# Mutating a minibinder against a Dreissena polymorpha cystatin domain

Target, a cystatin domain-containing protein from Dreissena polymorpha: MAAISCKILALTALVTMVQASSLSSFTLGGKEPMDSNDLEVDEIANFAANDIGSEYSVESVLKAQKQLVNGINYFLTIRISKSESIQARTCDVLVFNPPGTESYSLTSFSCY

Starting binder, 81 residues: NEEEIESLSEEEQFEIFREKSVSKVLEALKRAPEHPNYLIGVRVGKYEPRFYIENGKATPFSFTGDFEIEIGGEVFRFPKQ

A model of the two together, with the target as the first chain:
Amino acid sequence: MAAISCKILALTALVTMVQASSLSSFTLGGKEPMDSNDLEVDEIANFAANDIGSEYSVESVLKAQKQLVNGINYFLTIRISKSESIQARTCDVLVFNPPGTESYSLTSFSCY
Amino acid sequence: NEEEIESLSEEEQFEIFREKSVSKVLEALKRAPEHPNYLIGVRVGKYEPRFYIENGKATPFSFTGDFEIEIGGEVFRFPKQ
Repeated sequence: MAAISCKILALTALVTMVQASSLSSFTLGGKEPMDSNDLEVDEIANFAANDIGSEYSVESVLKAQKQLVNGINYFLTIRISKSESIQARTCDVLVFNPPGTESYSLTSFSCY
Repeated sequence: NEEEIESLSEEEQFEIFREKSVSKVLEALKRAPEHPNYLIGVRVGKYEPRFYIENGKATPFSFTGDFEIEIGGEVFRFPKQ
């Protein structure tokens, strides 16, 4: 009873949330972790930091995931800092690689 | 998706950008007690609004165009450079 009902309720809630908040970004591919030592992760992190502001550099990558869509979405959590400051910010960034290209686009970010 | 958005009229692109910007800023303001200093960016077509959230208050800064959006009853202007 409860297990089946919970699965049905969870699926219904997921569909509702997707329809209301994330349809534009929800895809058939799941998010998959990336190795923090991957050179591609470093490349994407540096792109995102520079696009946020040319004065920023990456101190570390805390989390990296990719998601196959029509292209590739990269979800990174990075710490960035300005060259004149020791104060670092943590940013969640969404970077998109359009299909058939070697370019990136910073879709959104939030630094806190 | 990006291809569908770029094929839309400028008015339709603006409304999508407005909706996403409002949503992202409101979410950050709800979290402001725990994260009082946010820097937020969204990109929709040619629109790339940026906001500072400082002590629970959002302040826009713009790198594109001359336009306005309303968030939580306050009007934010992105003036031309």

The site centres on the target strand from Ser105 to Tyr112. The binder's first strand pairs with it, with Leu39, Gly41 and Arg43 making backbone hydrogen bonds to target Cys111, Phe109 and Thr107. Binder Arg50 reaches the helical target residues Asp51 and Ile52, and binder Glu2 rests against target Phe96.

All structures and outcomes here are computed, and none has been confirmed by experiment. Each trial mutates the incumbent, the best binder so far, and is compared with it.

## The paired strand

Trial 1, serine in place of Glu3 and threonine in place of Tyr38, is predicted to be helpful. Ser3 brushes target Asn70, Phe96 and Pro99, where glutamate had no lasting partner, and Thr38 keeps the contact with target Tyr112. Binder Arg31 gains a hydrogen bond to that tyrosine. Smaller side chains may allow a closer fit, and both carry forward.

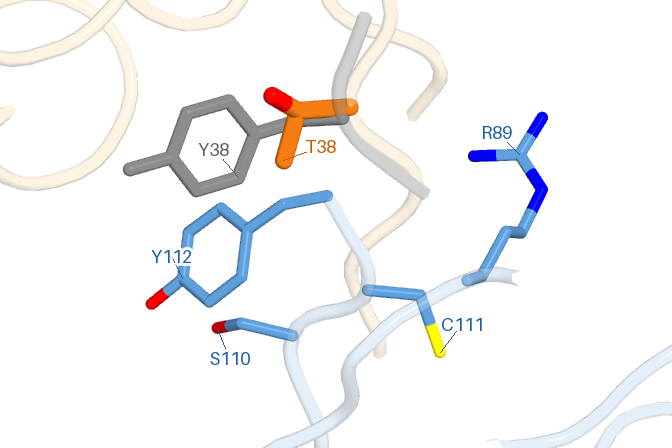
Threonine in place of Tyr38 near target Tyr112, with the old side chain gray, the new one orange and target residues blue. Each close-up shows one of several predicted models, with close polar atoms joined by dashes; the text counts only contacts that most of the models share.

Trial 2 puts lysine in place of Arg43 and is predicted to be helpful. The backbone bond to target Thr107 stays, the hydrogen bond to target Ser105 goes, and binder Lys24 gains one to target Ser108. This exchange does not clearly explain the gain. Lys43 joins the incumbent.

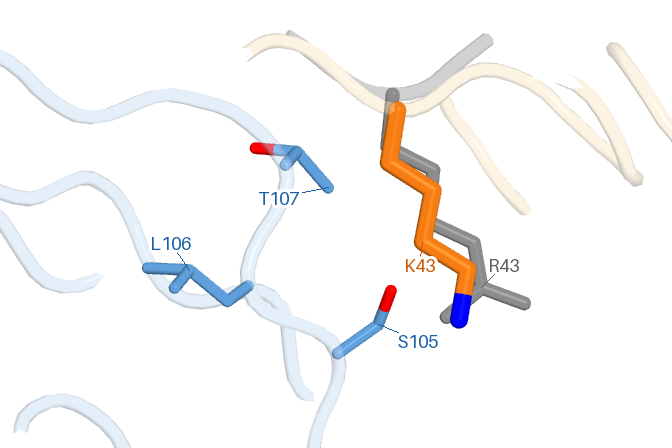
Lysine in place of Arg43, with target Ser105, Leu106 and Thr107.

## The N-terminus, helix 2 and strand 2

In trial 3, methionine in place of Asn1 with asparagine in place of Lys24 is predicted to be very harmful. Asn1 hydrogen-bonds to the backbone of target Asn70, which methionine only grazes. Lys24 bonds to target Ser108, Ser110 and the Phe109 backbone, a network the shorter asparagine loses. Either loss could matter, and both mutations are dropped.

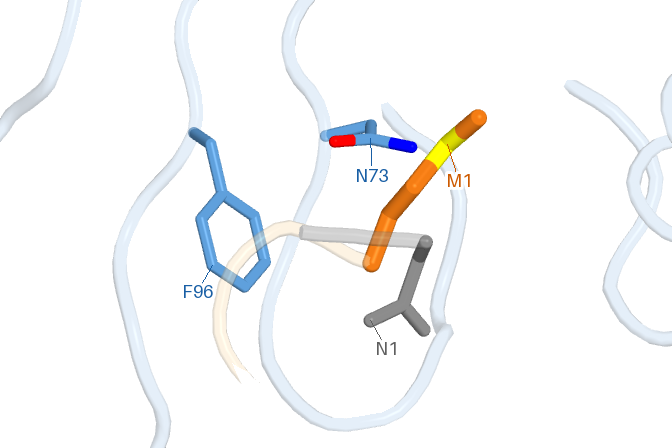
Methionine in place of Asn1 near target Asn73 and Phe96, with the old binder overlaid on the new pose.

Lysine in place of Glu48 and tryptophan in place of Arg50, trial 4, are predicted to be harmful. Lys48 turns a repulsion from target Asp51 into a salt bridge. Trp50 still meets target Phe109 but gives up arginine's salt bridge to Asp51 and its bonds to the target backbone at Asp51 and Ile52. That loss probably outweighs the new bridge, and neither mutation stays.

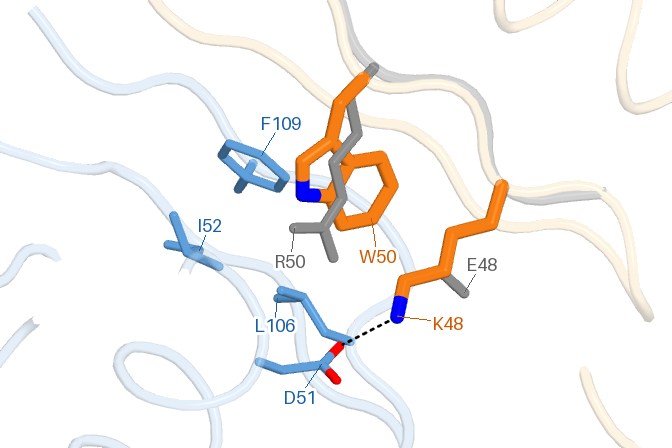
Tryptophan in place of Arg50 and lysine in place of Glu48, with target Asp51, Ile52 and Phe109.

Trial 5 brings glutamate in place of Ser3, tyrosine in place of Thr38 and arginine in place of Tyr52, and is predicted to be very harmful. The binder settles differently, losing Ser3's light contacts around target Asn70 and Thr38's contact with target Tyr112. Binder position 52 has no stable partner before or after. The incumbent stands.

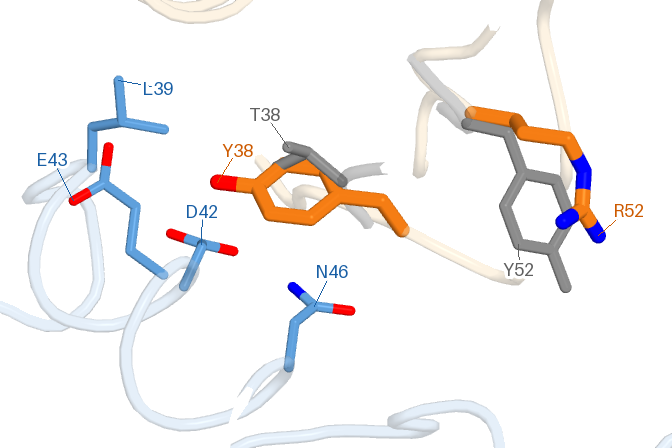
Tyrosine in place of Thr38 and arginine in place of Tyr52, with target Leu39, Asp42, Glu43 and Asn46 and the old binder overlaid on the new pose.

## Strand 1 and its flanks

For trial 6, asparagine in place of Leu39 and methionine in place of Gly41 are predicted to be very harmful. Both original residues pair with the target backbone, and Leu39 also covers target Phe109. The variant cannot be placed reliably and is discarded. Asparagine may be too polar here, or methionine too large for glycine's space.

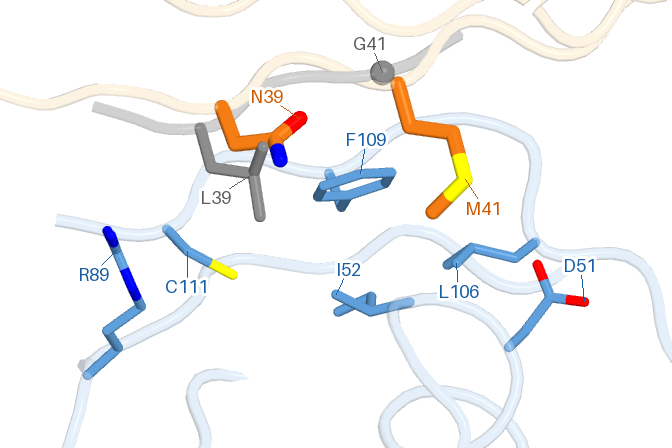
Asparagine in place of Leu39 and methionine in place of Gly41, overlaid on the earlier pose near target Phe109 and Cys111.

Trial 7 combines arginine in place of Lys20, alanine in place of Ser21, aspartate in place of Asn37 and serine in place of Thr38. The set is predicted to be helpful. Where asparagine made only glancing contact, Asp37 forms a salt bridge and a backbone hydrogen bond with target Arg89. Ser38 keeps target Tyr112, Arg20 skims target Thr107, and Ala21 stays off the interface. The charge pair is a plausible cause, though not isolated. All four carry forward.

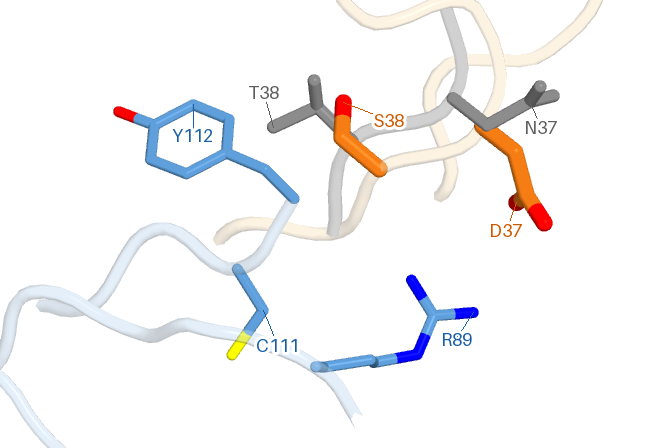
Aspartate in place of Asn37 and serine in place of Thr38, with target Arg89, Cys111 and Tyr112.

Trial 8 tests aspartate in place of Asn1, phenylalanine in place of Arg31, and arginine in place of both Asp37 and Lys43, which together are predicted to be harmful. Arg37 replaces the salt bridge to target Arg89 with a positive charge beside it, while Asp1 and Phe31 lose touch with the target. A new salt bridge from Arg43 to target Asp51 apparently cannot compensate. None is kept.

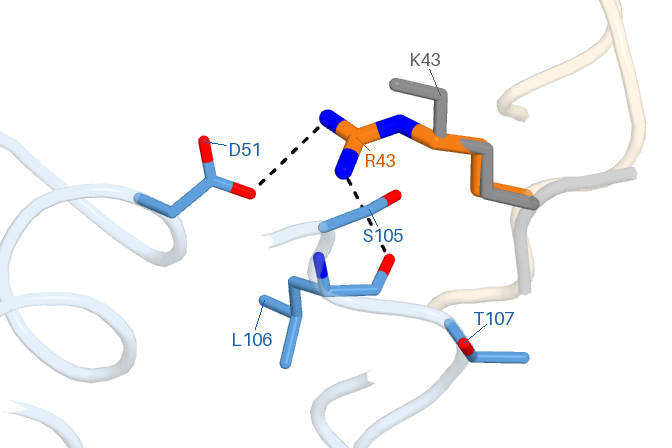
Arginine in place of Lys43, with target Asp51, Ser105, Leu106 and Thr107.

In trial 9, leucine in place of Ser3, tryptophan in place of His35 and phenylalanine in place of Leu39 are predicted to be very harmful. Leu3 lies against target Phe96 and Pro99 but cannot make serine's hydrogen bond to the target Asn70 backbone. Trp35 retains target Tyr112. Phe39 keeps the strand pairing and reaches target Ile52, at the expense of packing against target Arg89 and Cys111. The cost cannot be apportioned, and the incumbent remains.

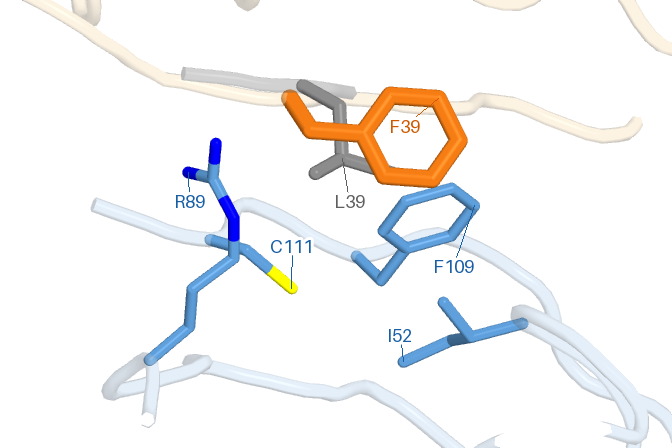
Phenylalanine in place of Leu39, with target Ile52, Arg89, Phe109 and Cys111.

Glutamine in place of Ser3, methionine in place of Arg20 and threonine in place of Ser38 make up trial 10, predicted to be very harmful. Gln3 loses target Asn70 and Pro99, Met20 moves from target Thr107 to target Val15, and Thr38 still meets target Tyr112. The set is dropped. Glutamate, leucine and glutamine all lack serine's contact with Asn70, suggesting that binder position 3 suits a small polar residue.

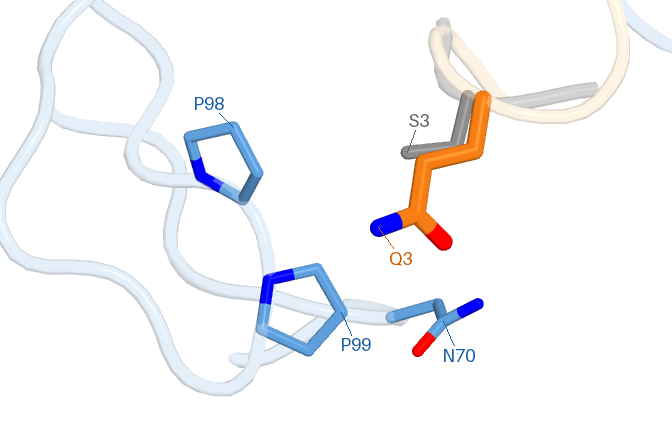
Glutamine in place of Ser3 near target Asn70, Pro98 and Pro99, with the old binder overlaid on the new pose.

Trial 11, with valine in place of Ile40, arginine in place of Tyr52 and tyrosine in place of Phe61, is predicted to be helpful. Val40 sits against target Ser110 as isoleucine did, and binder Arg31 takes over from Lys24 in hydrogen-bonding to that serine. Tyr61 newly grazes target Phe109. Arg52 approaches the similarly charged target Arg89, so the contacts offer no clear explanation. All three enter the incumbent.

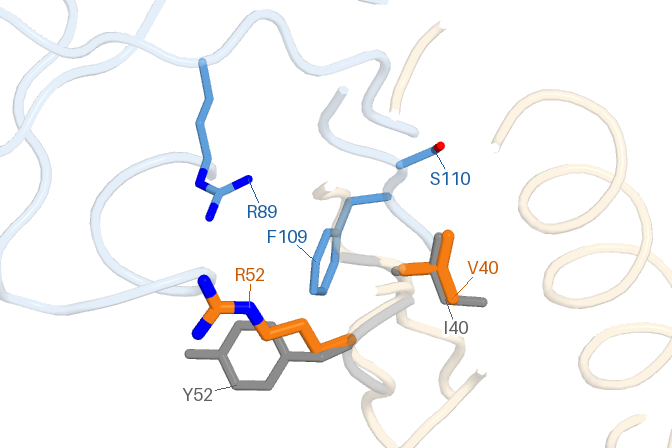
Valine in place of Ile40 and arginine in place of Tyr52, with target Arg89, Phe109 and Ser110.

## Around target Phe96, Phe109 and Tyr112

Trial 12 introduces histidine in place of Glu2, leucine in place of Ser38, asparagine in place of Leu39 and histidine in place of Val40. It is predicted to be very harmful. The original residues contact target Phe96, Tyr112, Arg89 and Ser110 respectively, but the variant has no dependable placement and is rejected. It shares Asn39 with trial 6, which casts suspicion on that residue without isolating it.

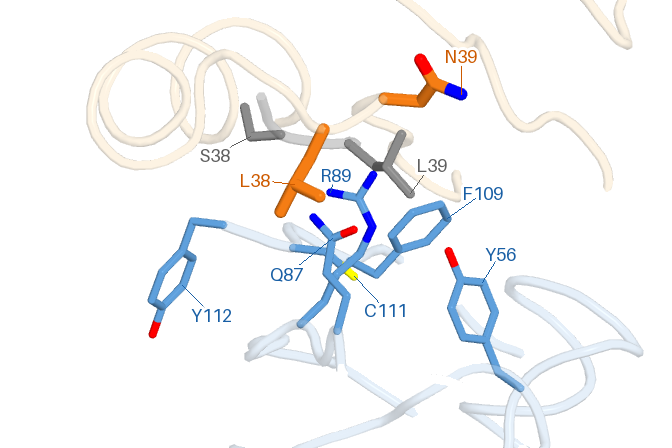
Asparagine in place of Leu39 and leucine in place of Ser38, overlaid on the earlier pose near target Arg89, Phe109 and Tyr112.

Asparagine in place of Glu2 with leucine in place of His35, trial 13, is predicted to be very harmful. Glu2 and His35 lie against target Phe96 and Tyr112 and may secure opposite ends of the interface. Without them the binding mode is uncertain, and the pair is dropped.

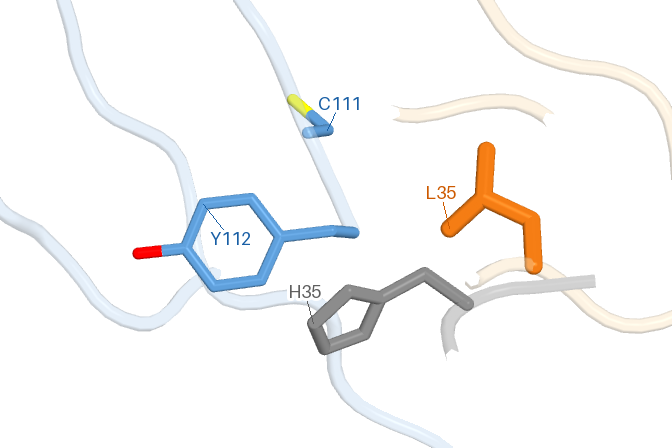
Leucine in place of His35, overlaid on the earlier pose beside target Cys111 and Tyr112.

In trial 14, leucine in place of Arg50 is predicted to be very harmful by itself. Like tryptophan, leucine keeps target Phe109 but loses the salt bridge to target Asp51 and the bonds to the target's helical backbone. Arginine's charged, hydrogen-donating tip therefore seems to be what this position needs, and Arg50 stays.

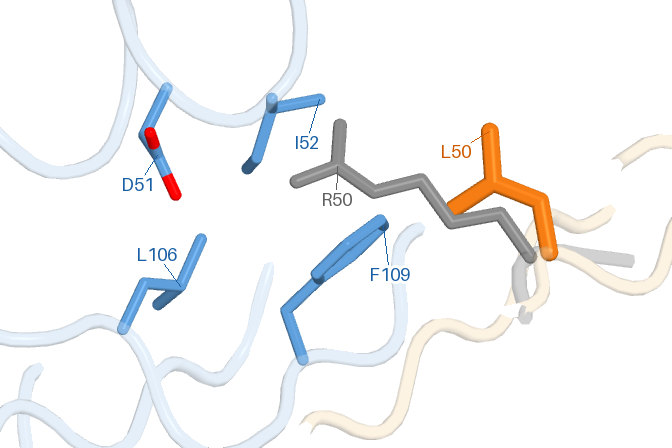
Leucine in place of Arg50, with target Asp51, Ile52, Leu106 and Phe109.

Trial 15 uses lysine in place of Arg31, valine in place of His35 and phenylalanine in place of Val40, and is predicted to be very harmful. All three original residues meet target Ser110 or Tyr112. The variant's position is too uncertain to read new contacts, though phenylalanine could crowd the strand and valine could fall short of the tyrosine. The incumbent is unchanged.

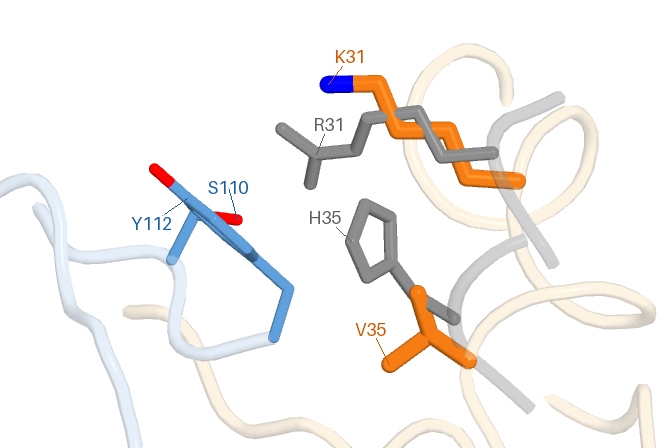
Valine in place of His35 and lysine in place of Arg31, overlaid on the earlier pose near target Ser110 and Tyr112.

## The N-terminus and the ends of strand 1

For trial 16, serine in place of Asn1 and arginine in place of Lys43 are predicted to be harmless, with no real gain. Ser1 keeps target Asn70, bonds to its backbone and adds target Val69, so another small polar residue seems to serve. Arg43 adds a hydrogen bond to target Ser105. Neither is adopted.

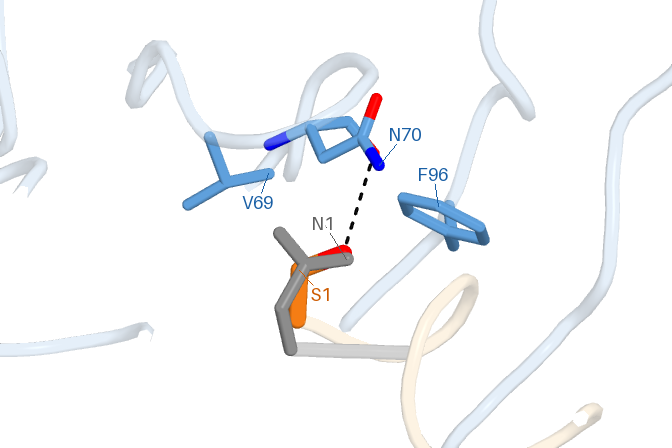
Serine in place of Asn1 near target Val69, Asn70 and Phe96, with the old binder overlaid on the new pose.

Trial 17 isolates arginine in place of Lys43, which is predicted to be harmless and is not retained. Both residues pair with the backbone of target Thr107, and arginine's extra bond to target Ser105 brings no evident benefit. Lysine's advantage in trial 2 apparently depends on the surrounding sequence.

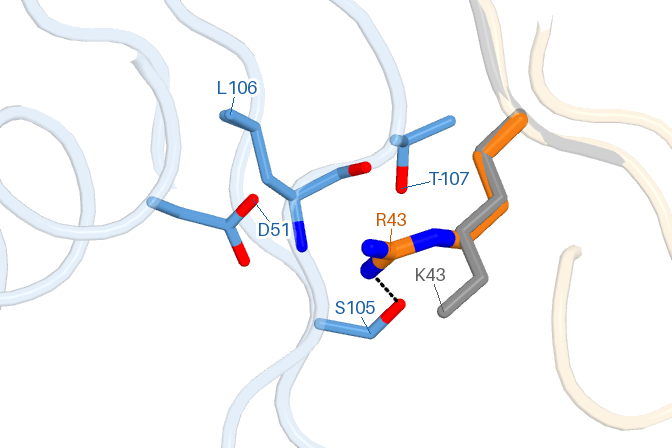
Arginine in place of Lys43 near target Ser105 and Thr107, with the old binder overlaid on the new pose.

Trial 18, lysine in place of His35 and tryptophan in place of Leu39, is predicted to be harmless. Lys35 maintains contact with target Tyr112. Trp39 preserves the strand pairing and spreads from target Arg89 onto Tyr56, Phe109 and Cys111. There is evidently room for a large ring, but the pair gains nothing and the incumbent stays.

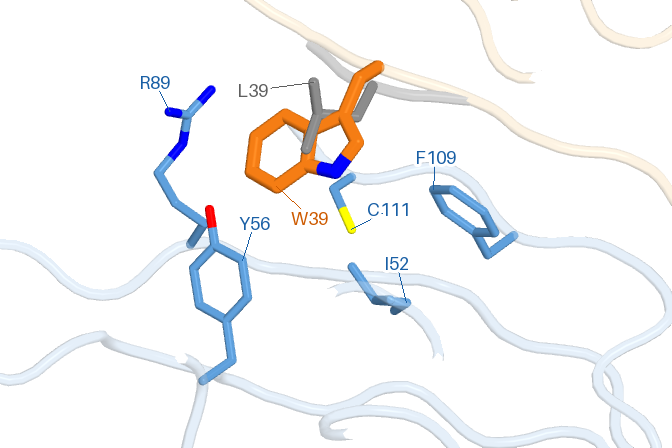
Tryptophan in place of Leu39, with target Tyr56, Arg89, Phe109 and Cys111.

## What the target wants

The best design comes from trial 11 and is predicted to be far better than the start, with a confidently modelled interface: NESEIESLSEEEQFEIFRERAVSKVLEALKRAPEHPDSLVGVKVGKYEPRFRIENGKATPYSFTGDFEIEIGGEVFRFPKQ

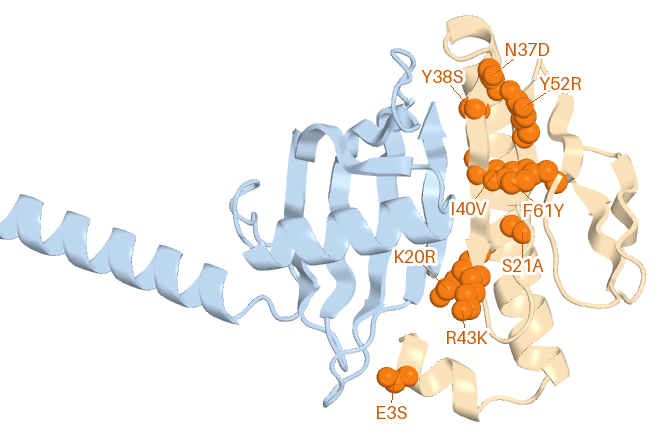
The final complex, with the target pale blue, the binder pale orange and side chains that differ from the start as orange spheres.

The predictions favor a binder strand paired through positions 39, 41 and 43 with target Cys111, Phe109 and Thr107. They favor a hydrophobic residue at 39, glycine at 41, and lysine or arginine at 43. The clearest side-chain preference is binder Arg50, facing target Asp51 and Ile52.

Other preferences rest on combined mutations. They point to binder Asp37 opposite target Arg89, small polar residues at binder positions 1 and 3 beside target Asn70, and serine or threonine at 38 against target Tyr112. The best design also keeps Glu2 against target Phe96, His35 against Tyr112, Lys24 against Phe109, and Arg31 and Val40 at Ser110.

Above all, the predictions advise against a hydrophobic replacement for binder Arg50. Less certainly, they disfavor asparagine at 39, a positive charge at 37, larger residues at 3 or 41, rings at 40, and leucine or valine at 35.